# Recognition of endoribonuclease YoeB by a nanobody

The target was endoribonuclease YoeB from *Oribacterium sinus*.

Target sequence: MYELKFTKQASKDYKKALQSNLKDIFEKILDELEQNPYQPPTEKLLGYPIPTFSKRVNIKHRIVYNVDNENNVVKILSMWSHYETI

Starting nanobody, numbered sequentially like the target: QVQLQESGGGLVQAGGSLRLSCAASGNISSLVSSGWYRQAPGKEREFVASILLAGRTDYADSVKGRFTISRDNAKNTVYLQMNSLKPEDTAVYYCAVSKSRRFTSVAQADYWGQGTQVTVSS

Predicted starting complex, target first:
């Protein structure tokens, strides 16, 4: 089981997600990430110094995270991001 | 940084109740879980209860059914209602907060309060 840790940006995003009609979908995906951050569907993002992935929530939103297998930690980098929103 | 201020500790007779409060201030936007730990003299700091940003709670077996954790997001305050207190509950109680979605170990907490003493007399 992986520990999920949140960056400052991801924590702001999480608060938005919890106040939205997508709360249950986000919580389900976070539960899945705790079990297996590599489970498809997920897209590996190139150019990062550690393994980094994007998991789609819906047509608008995605969860971006990296995986530290040595410590069994998933760091959530963003989860409400559109390029128009920070 | 993050400042945590515990309050509500004190001396109470066995069977009594106390309510602890933990008010968070400072740069708290990155925090997603909160909890309470306790440390009795000569023992390691142990998990008591946690509450996630989404509202899910977890409790140590020794306090289940007697303690209730709750949160007021508008006030950035976490509460621990302690009922049916026993002398074994005597400890310094520490509020903790974390960037981890869940935490049940000391290593997962990112910030700690100063602690508040709870003493339960028989």
């Amino acid at each position: 089981m992986y520990e999920l840790k949140f960056t400052k940006q991801a924590s702001k995003d999480y608060k938005k997600a919890l106040q939205s009609n997508l709360k249950d979908i986000f919580e389900k995906i976070l539960d899945e990430l705790e079990q297996n951050p590599y489970q498809p569907p997920t897209e590996k993002l190139l150019g990062y110094p550690i393994p980094t992935f994007s998991k789609r929530v819906n047509i608008k939103h995605r969860i971006v995270y990296n995986v530290d297998n040595e410590n069994n930690v998933v760091k959530i980098l963003s989860m409400w991001s559109h390029y128009e929103t920070i | 940084q993050v400042q945590l201020q515990e309050s509500g500790g004190g001396l109470v007779q066995a069977g009594g109740s106390l309510r602890l409060s933990c008010a968070a201030s400072g740069n708290i936007s990155s925090l997603v879980s909160s909890g309470w730990y306790r440390q009795a003299p000569g023992k390691e700091r142990e998990f008591v209860a946690s509450i996630l940003l989404a509202g899910r709670t977890d409790y140590a077996d020794s306090v289940k059914g007697r303690f209730t954790i709750s949160r007021d997001n508008a006030k950035n305050t976490v509460y621990l209602q302690m009922n049916s207190l026993k002398p074994e509950d005597t400890a310094v109680y520490y509020c903790a907060v974390s960037k981890s979605r869940r935490f049940t170990s000391v290593a997962q907490a990112d910030y700690w309060g100063q602690g508040t003493q709870v003493t339960v007399s028989s």

All structures and effects on binding were computational judgments from a modelled interface, not measurements.

## 1. R101G/D110Y

In the R101G/D110Y mutant, the predicted hold on the target was far weaker, so the starting design remained the current lead. In CDR3, R101 had lain against target L4, F6 and L30 and formed salt bridges with E27, D31 and E34, whereas binder D110 only grazed target K5. The mutant could not be placed reliably, probably because glycine left the arginine's site empty, although the edits were not separated.

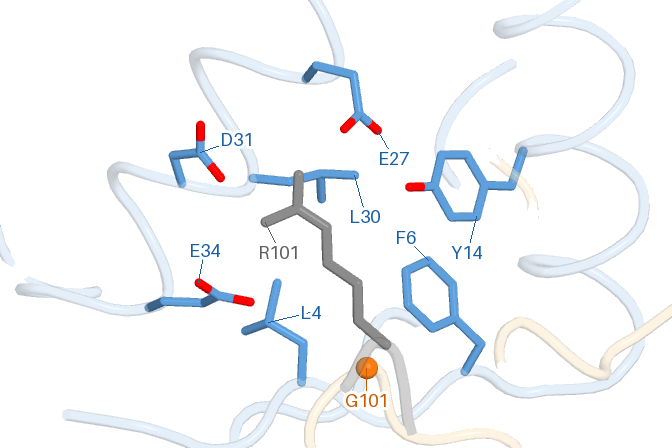
R101G laid onto the earlier pose near target L4, F6, E27, D31 and E34, with the old side chain gray, the new orange and target residues blue. These views use one predicted model apiece and draw its polar contacts as dashes; the description keeps to bonds found in a majority of the models.

## 2. V32I/R101Y

With V32I/R101Y, predicted binding improved, and this mutant became the current lead. In CDR1, the larger I32 reached target S11 and Y14 as well as F6. Binder Y101 kept the nonpolar contacts and backbone hydrogen bond to target L4, trading salt bridges for hydrogen bonds to E27 and D31. A hydroxyl-bearing ring plausibly suited this partly nonpolar, partly acidic site, but either edit could have supplied the gain.

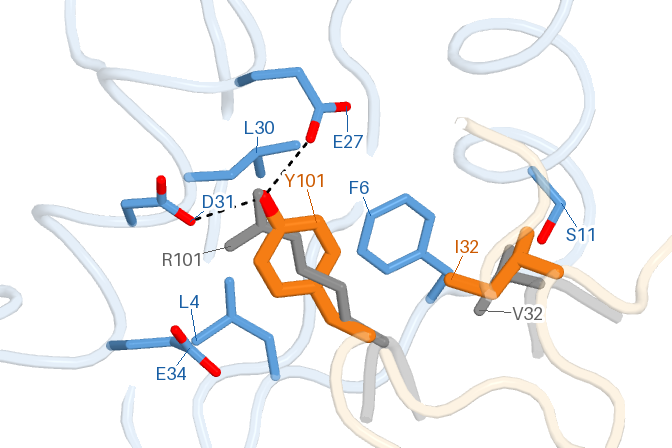
R101Y and V32I with target L4, F6, S11, E27 and D31.

## 3. Q108N

Relative to the current lead, Q108N was predicted to strongly disfavor complex formation. The shorter CDR3 amide still touched target E3, and binder D110 gained a salt bridge to target K5. These contacts did not explain the loss.

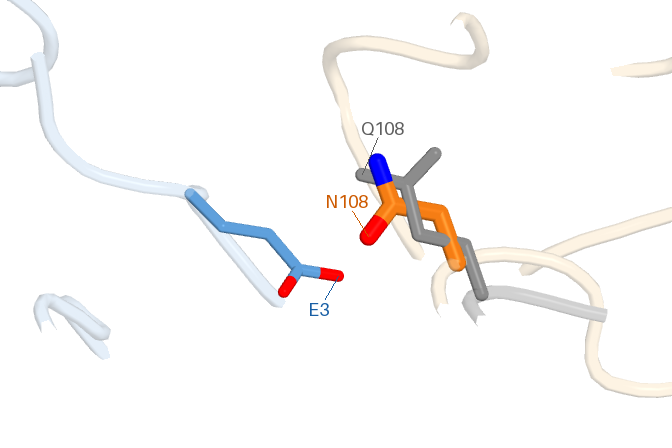
Q108N beside target E3.

## 4. L31I/L53N/Y101D

When L31I/L53N/Y101D was introduced, computed binding declined sharply, and no dependable pose emerged. Binder L31 had been peripheral, but L53 in CDR2 had rested against target Y14, K15 and L18. Asparagine offered less nonpolar surface there, while D101 would have brought negative charge toward target E27, D31 and E34. Either could have been costly.

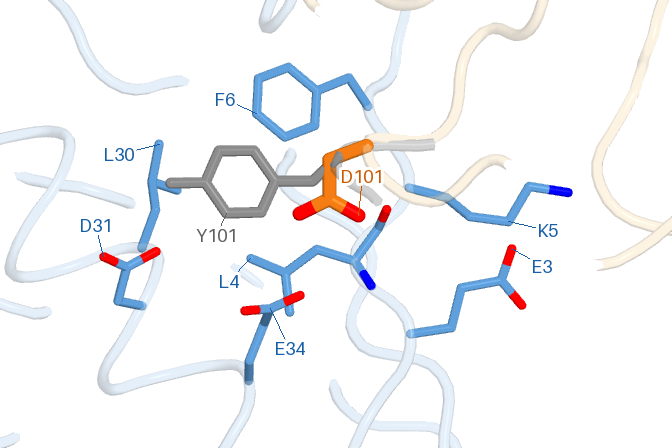
Y101D laid onto the earlier pose near target L4, F6, D31 and E34.

## 5. I32V/A54E

Following I32V/A54E, modelled binding was greatly reduced. Binder V32 lost target S11 and Y14, retaining only F6. In CDR2, E54 kept alanine's contact with target L18 but approached the like-charged E27. Lost packing and repulsion may have outweighed the salt bridges gained elsewhere.

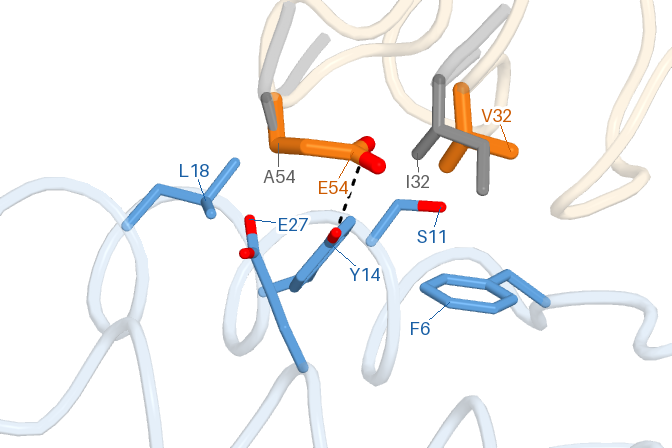
A54E and I32V with target F6, S11, Y14, L18 and E27.

## 6. A54Y/S100E/Q108H

The A54Y/S100E/Q108H mutant had a far weaker predicted hold and no trustworthy pose. Binder A54 had touched target L18, while S100 and Q108 both met target E3. Replacing serine's hydrogen bond with a carboxylate beside E3 was a plausible liability, though no edit was isolated.

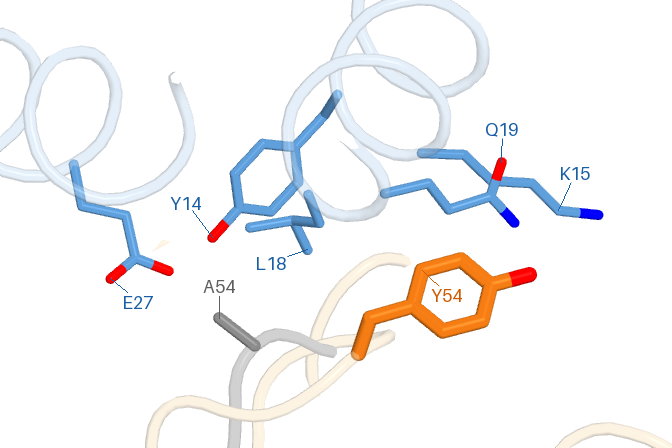
A54Y near target Y14, K15, L18 and E27.

## 7. S100L

With S100L, predicted binding weakened. This CDR3 edit exchanged a hydrogen bond to target E3 for packing against E3 and K5. Backbone hydrogen bonds from binder K99 to target F6 and binder S30 to target S11 also disappeared, suggesting a disturbed fit that new salt bridges did not repay.

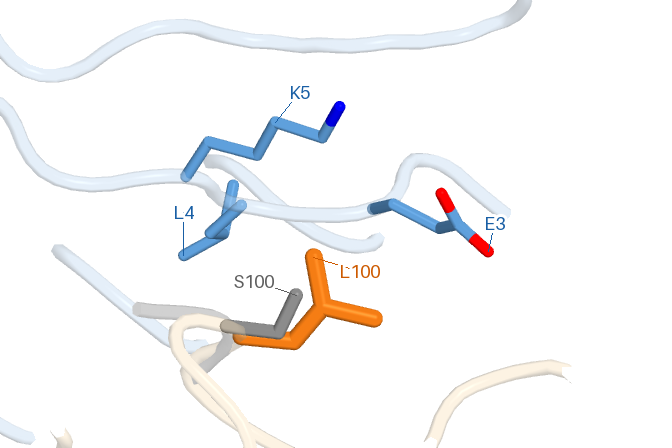
S100L beside target E3, L4 and K5.

## 8. L53Q

Compared with the current lead, L53Q seemed in the model to strongly disfavor the complex. Glutamine retained target K15 and L18 but lost Y14. Although binder R56 gained a salt bridge to target E27, this helical surface apparently preferred leucine's nonpolar tip to an amide.

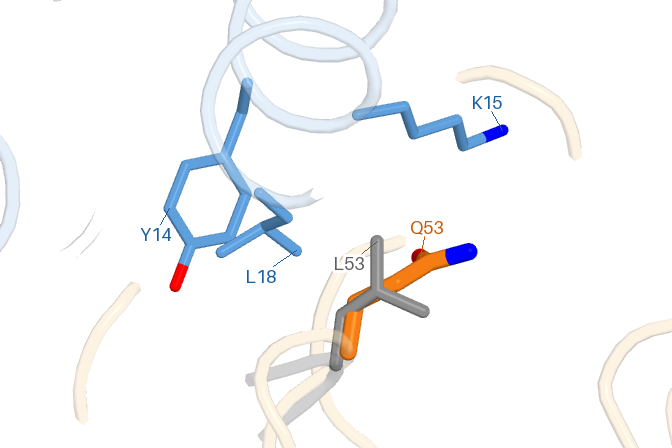
L53Q against target Y14, K15 and L18.

## 9. S100I

When S100I entered the current lead, computed binding declined steeply despite added contacts elsewhere. Like leucine, isoleucine lay against target E3 and K5 without serine's hydrogen bond, suggesting that a small polar group suited this strand better than hydrocarbon bulk.

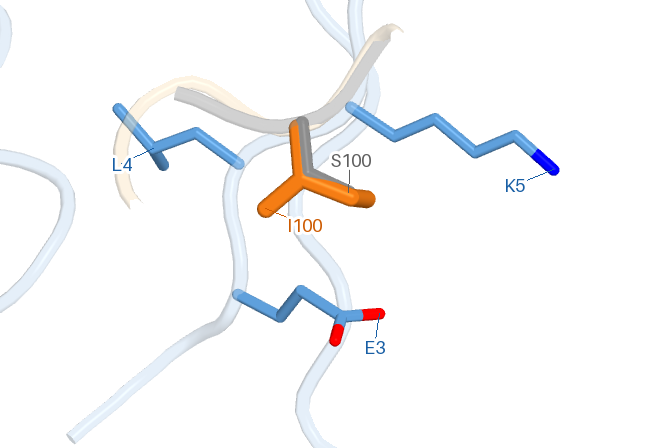
S100I beside target E3, L4 and K5.

## 10. L52R

Following L52R, predicted binding was enhanced, and the edit was carried forward. In CDR2, leucine had contacted target Y14, whereas arginine only brushed D31. Binder R56 gained a salt bridge to target E27, and binder Y101 settled against that same residue. Positive charge near the acidic patch may have helped, since arginine's direct contacts explained little.

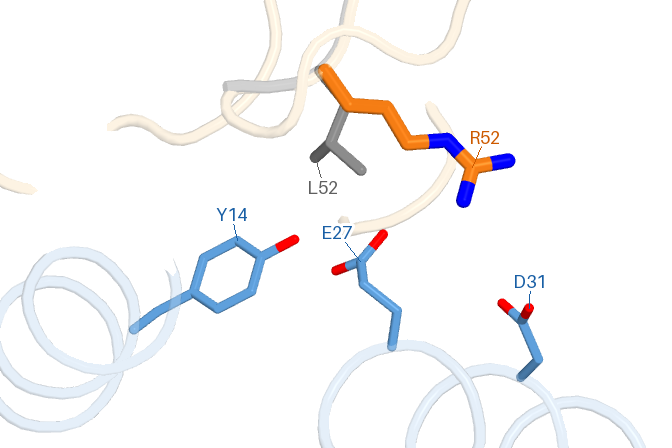
L52R near target Y14, E27 and D31.

## 11. I32V/R52N

In the I32V/R52N mutant, the modelled hold was weaker. Valine kept target F6 and S11, while asparagine only skimmed Y14. Binder R56 lost its salt bridge to target E27, and binder L53 left target L18. Removing the charge was a possible cause, but the smaller valine could also have contributed.

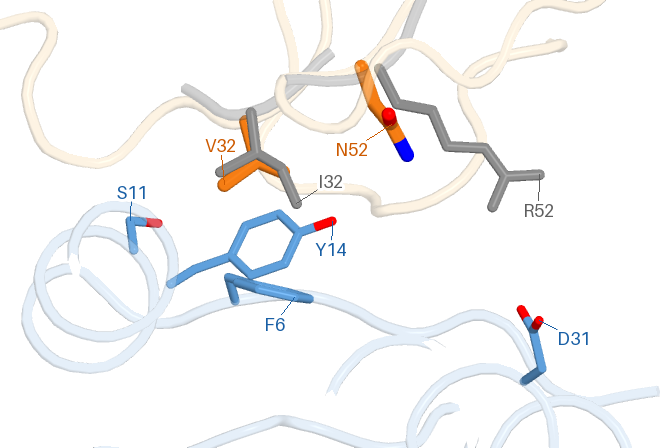
I32V and R52N with target F6, S11, Y14 and D31.

## 12. S29H

With S29H, predicted binding held about steady, and the edit was not kept. This CDR1 position retained its backbone hydrogen bond to target K15, and histidine's added contact with K8 brought no evident benefit.

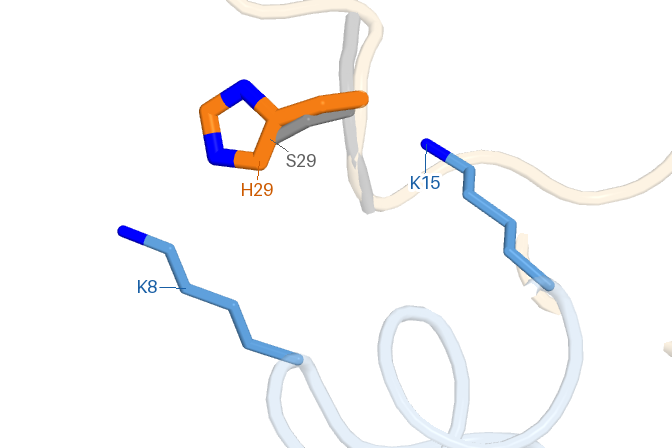
S29H near target K8 and K15.

## 13. I32Y/Y101S/R102I

Relative to the current lead, I32Y/Y101S/R102I was computed to heavily disfavor the complex, leaving its pose uncertain. Tyrosine added bulk where binder I32 had met target F6 and S11, serine removed the ring lying against target L4, F6 and L30, and isoleucine could not reproduce binder R102's salt bridge to target E34. Any of these might have mattered.

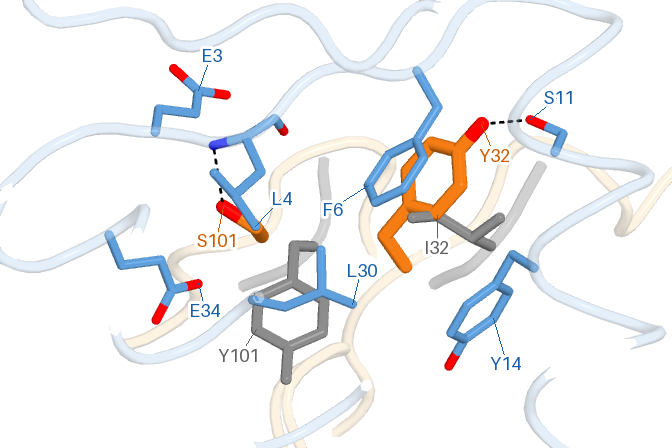
Y101S and I32Y with target L4, F6, S11, Y14 and L30.

## 14. A54Y/D58Y/K99V

When A54Y/D58Y/K99V was introduced, predicted binding improved, making this mutant the current lead. Where alanine had touched only target L18, Y54 also reached K23 and E27 and hydrogen-bonded to D24. In CDR3, V99 preserved the backbone bond to target F6 and added contact with K5, while binder R52 gained a salt bridge to target E27.

Neither residue at binder position 58 made lasting contact. Broader coverage of the helices and removal of a positive charge near target K5 were both plausible benefits, but no single edit could be credited.

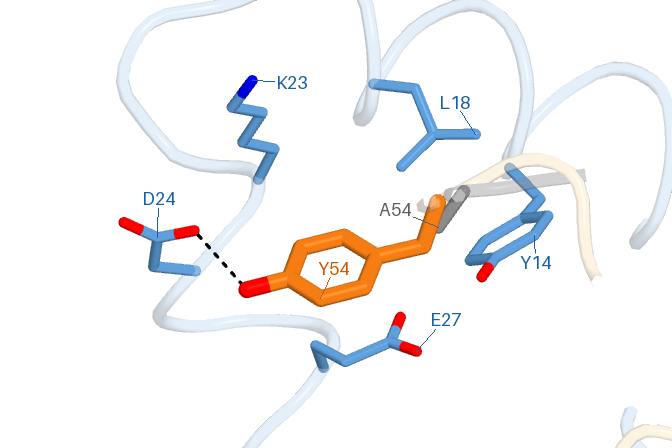
A54Y with target L18, K23, D24 and E27.

## 15. S100R

Following S100R, computed binding was reduced. Arginine replaced the hydrogen bond to target E3 with a salt bridge but also pressed against the positive K5, and binder Q108 lost its packing with target E3. Bulk and repulsion probably outweighed the new ion pair.

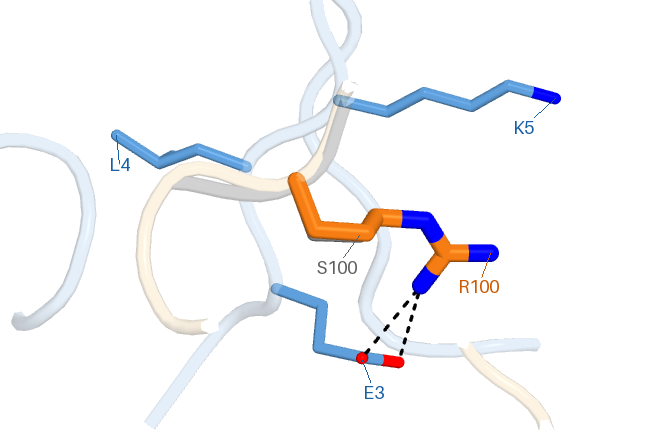
S100R beside target E3, L4 and K5.

## 16. S29H

In the S29H mutant of the current lead, the predicted hold was essentially unchanged, and serine stayed. Both residues made only the backbone hydrogen bond to target K15, which apparently did not depend on this binder side chain.

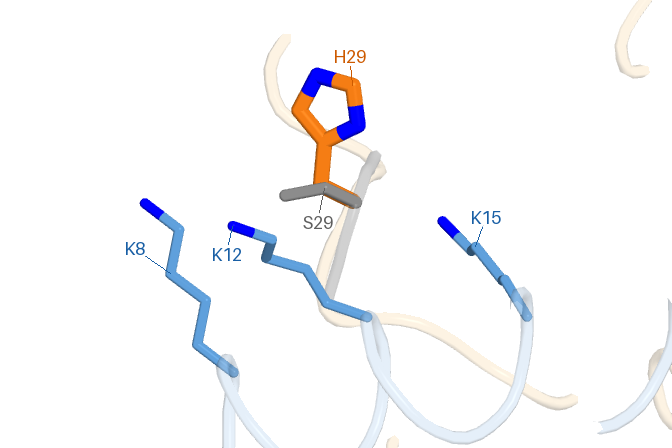
S29H near target K8, K12 and K15.

## 17. Y101K

With Y101K, modelled binding weakened drastically, and no reliable pose remained. Tyrosine had covered target L4, F6 and L30 while hydrogen-bonding to E27 and D31. Positive charge alone appeared insufficient: lysine lacked the flat, hydrogen-bonding end group shared by tyrosine and the original arginine.

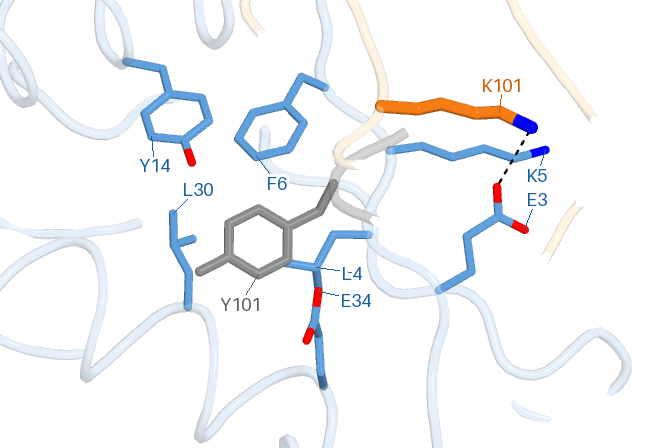
Y101K near target L4, F6, L30 and E34.

## 18. I28V/L53I/Y54K

Against the current lead, I28V/L53I/Y54K was predicted to disfavor complex formation. Binder position 28 stayed peripheral, I53 added target Y14 and L18, and K54 turned the hydrogen bond to target D24 into a salt bridge. Losing the aromatic ring, or binder R52's salt bridge to target D31, may have offset those gains.

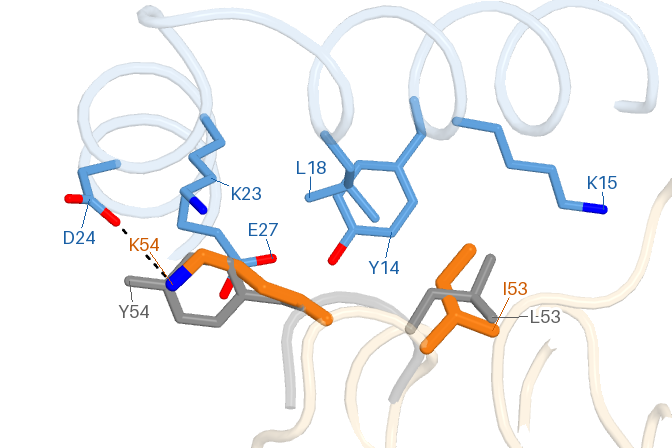
Y54K and L53I with target Y14, L18, K23, D24 and E27.

## 19. N27I/S29K/Y54L

When N27I/S29K/Y54L was introduced, computed binding fell sharply. Binder position 27 lost a marginal contact with target K8, and position 29 its backbone bond to target K15. Binder L54 still covered target L18, K23 and E27 but could not hydrogen-bond to D24, and binder R52 lost its bridge to target D31. Together, these polar losses may have accounted for the decline.

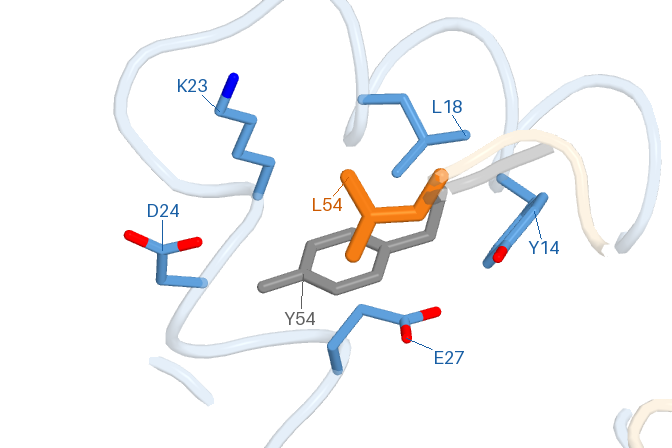
Y54L with target L18, K23, D24 and E27.

## The final design and the target's preferences

The best design was mutant 14, which carried V32I/L52R/A54Y/D58Y/K99V/R101Y. Its interface was confidently modelled, and its predicted binding was far better than that of the start.

Final sequence: QVQLQESGGGLVQAGGSLRLSCAASGNISSLISSGWYRQAPGKEREFVASIRLYGRTYYADSVKGRFTISRDNAKNTVYLQMNSLKPEDTAVYYCAVSVSYRFTSVAQADYWGQGTQVTVSS

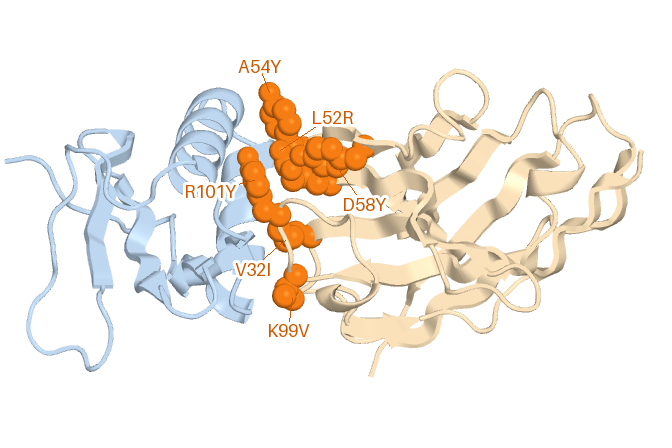
The final complex, with the target pale blue, the binder pale orange and side chains that differ from the start as orange spheres.

The predictions favored a large, flat, hydrogen-bonding side chain at binder position 101, with tyrosine spanning the target's nonpolar L4, F6 and L30 and acidic E27 and D31. Arginines at binder positions 52 and 102 complemented that acidic helix. Nonpolar binder residues I32 and L53 covered target F6, Y14 and K15, while binder Y54 and V99, favored only as part of a combined change, reached target D24 and K5 respectively. Beside target E3, the predictions preferred the binder's small polar S100 and its Q108.

They argued against small residues or lysine at binder position 101, bulk at 100, amides at 53 and a shorter amide at 108. Less certainly, because the evidence came from combined edits, they also disfavored carboxylates facing the target's acidic residues.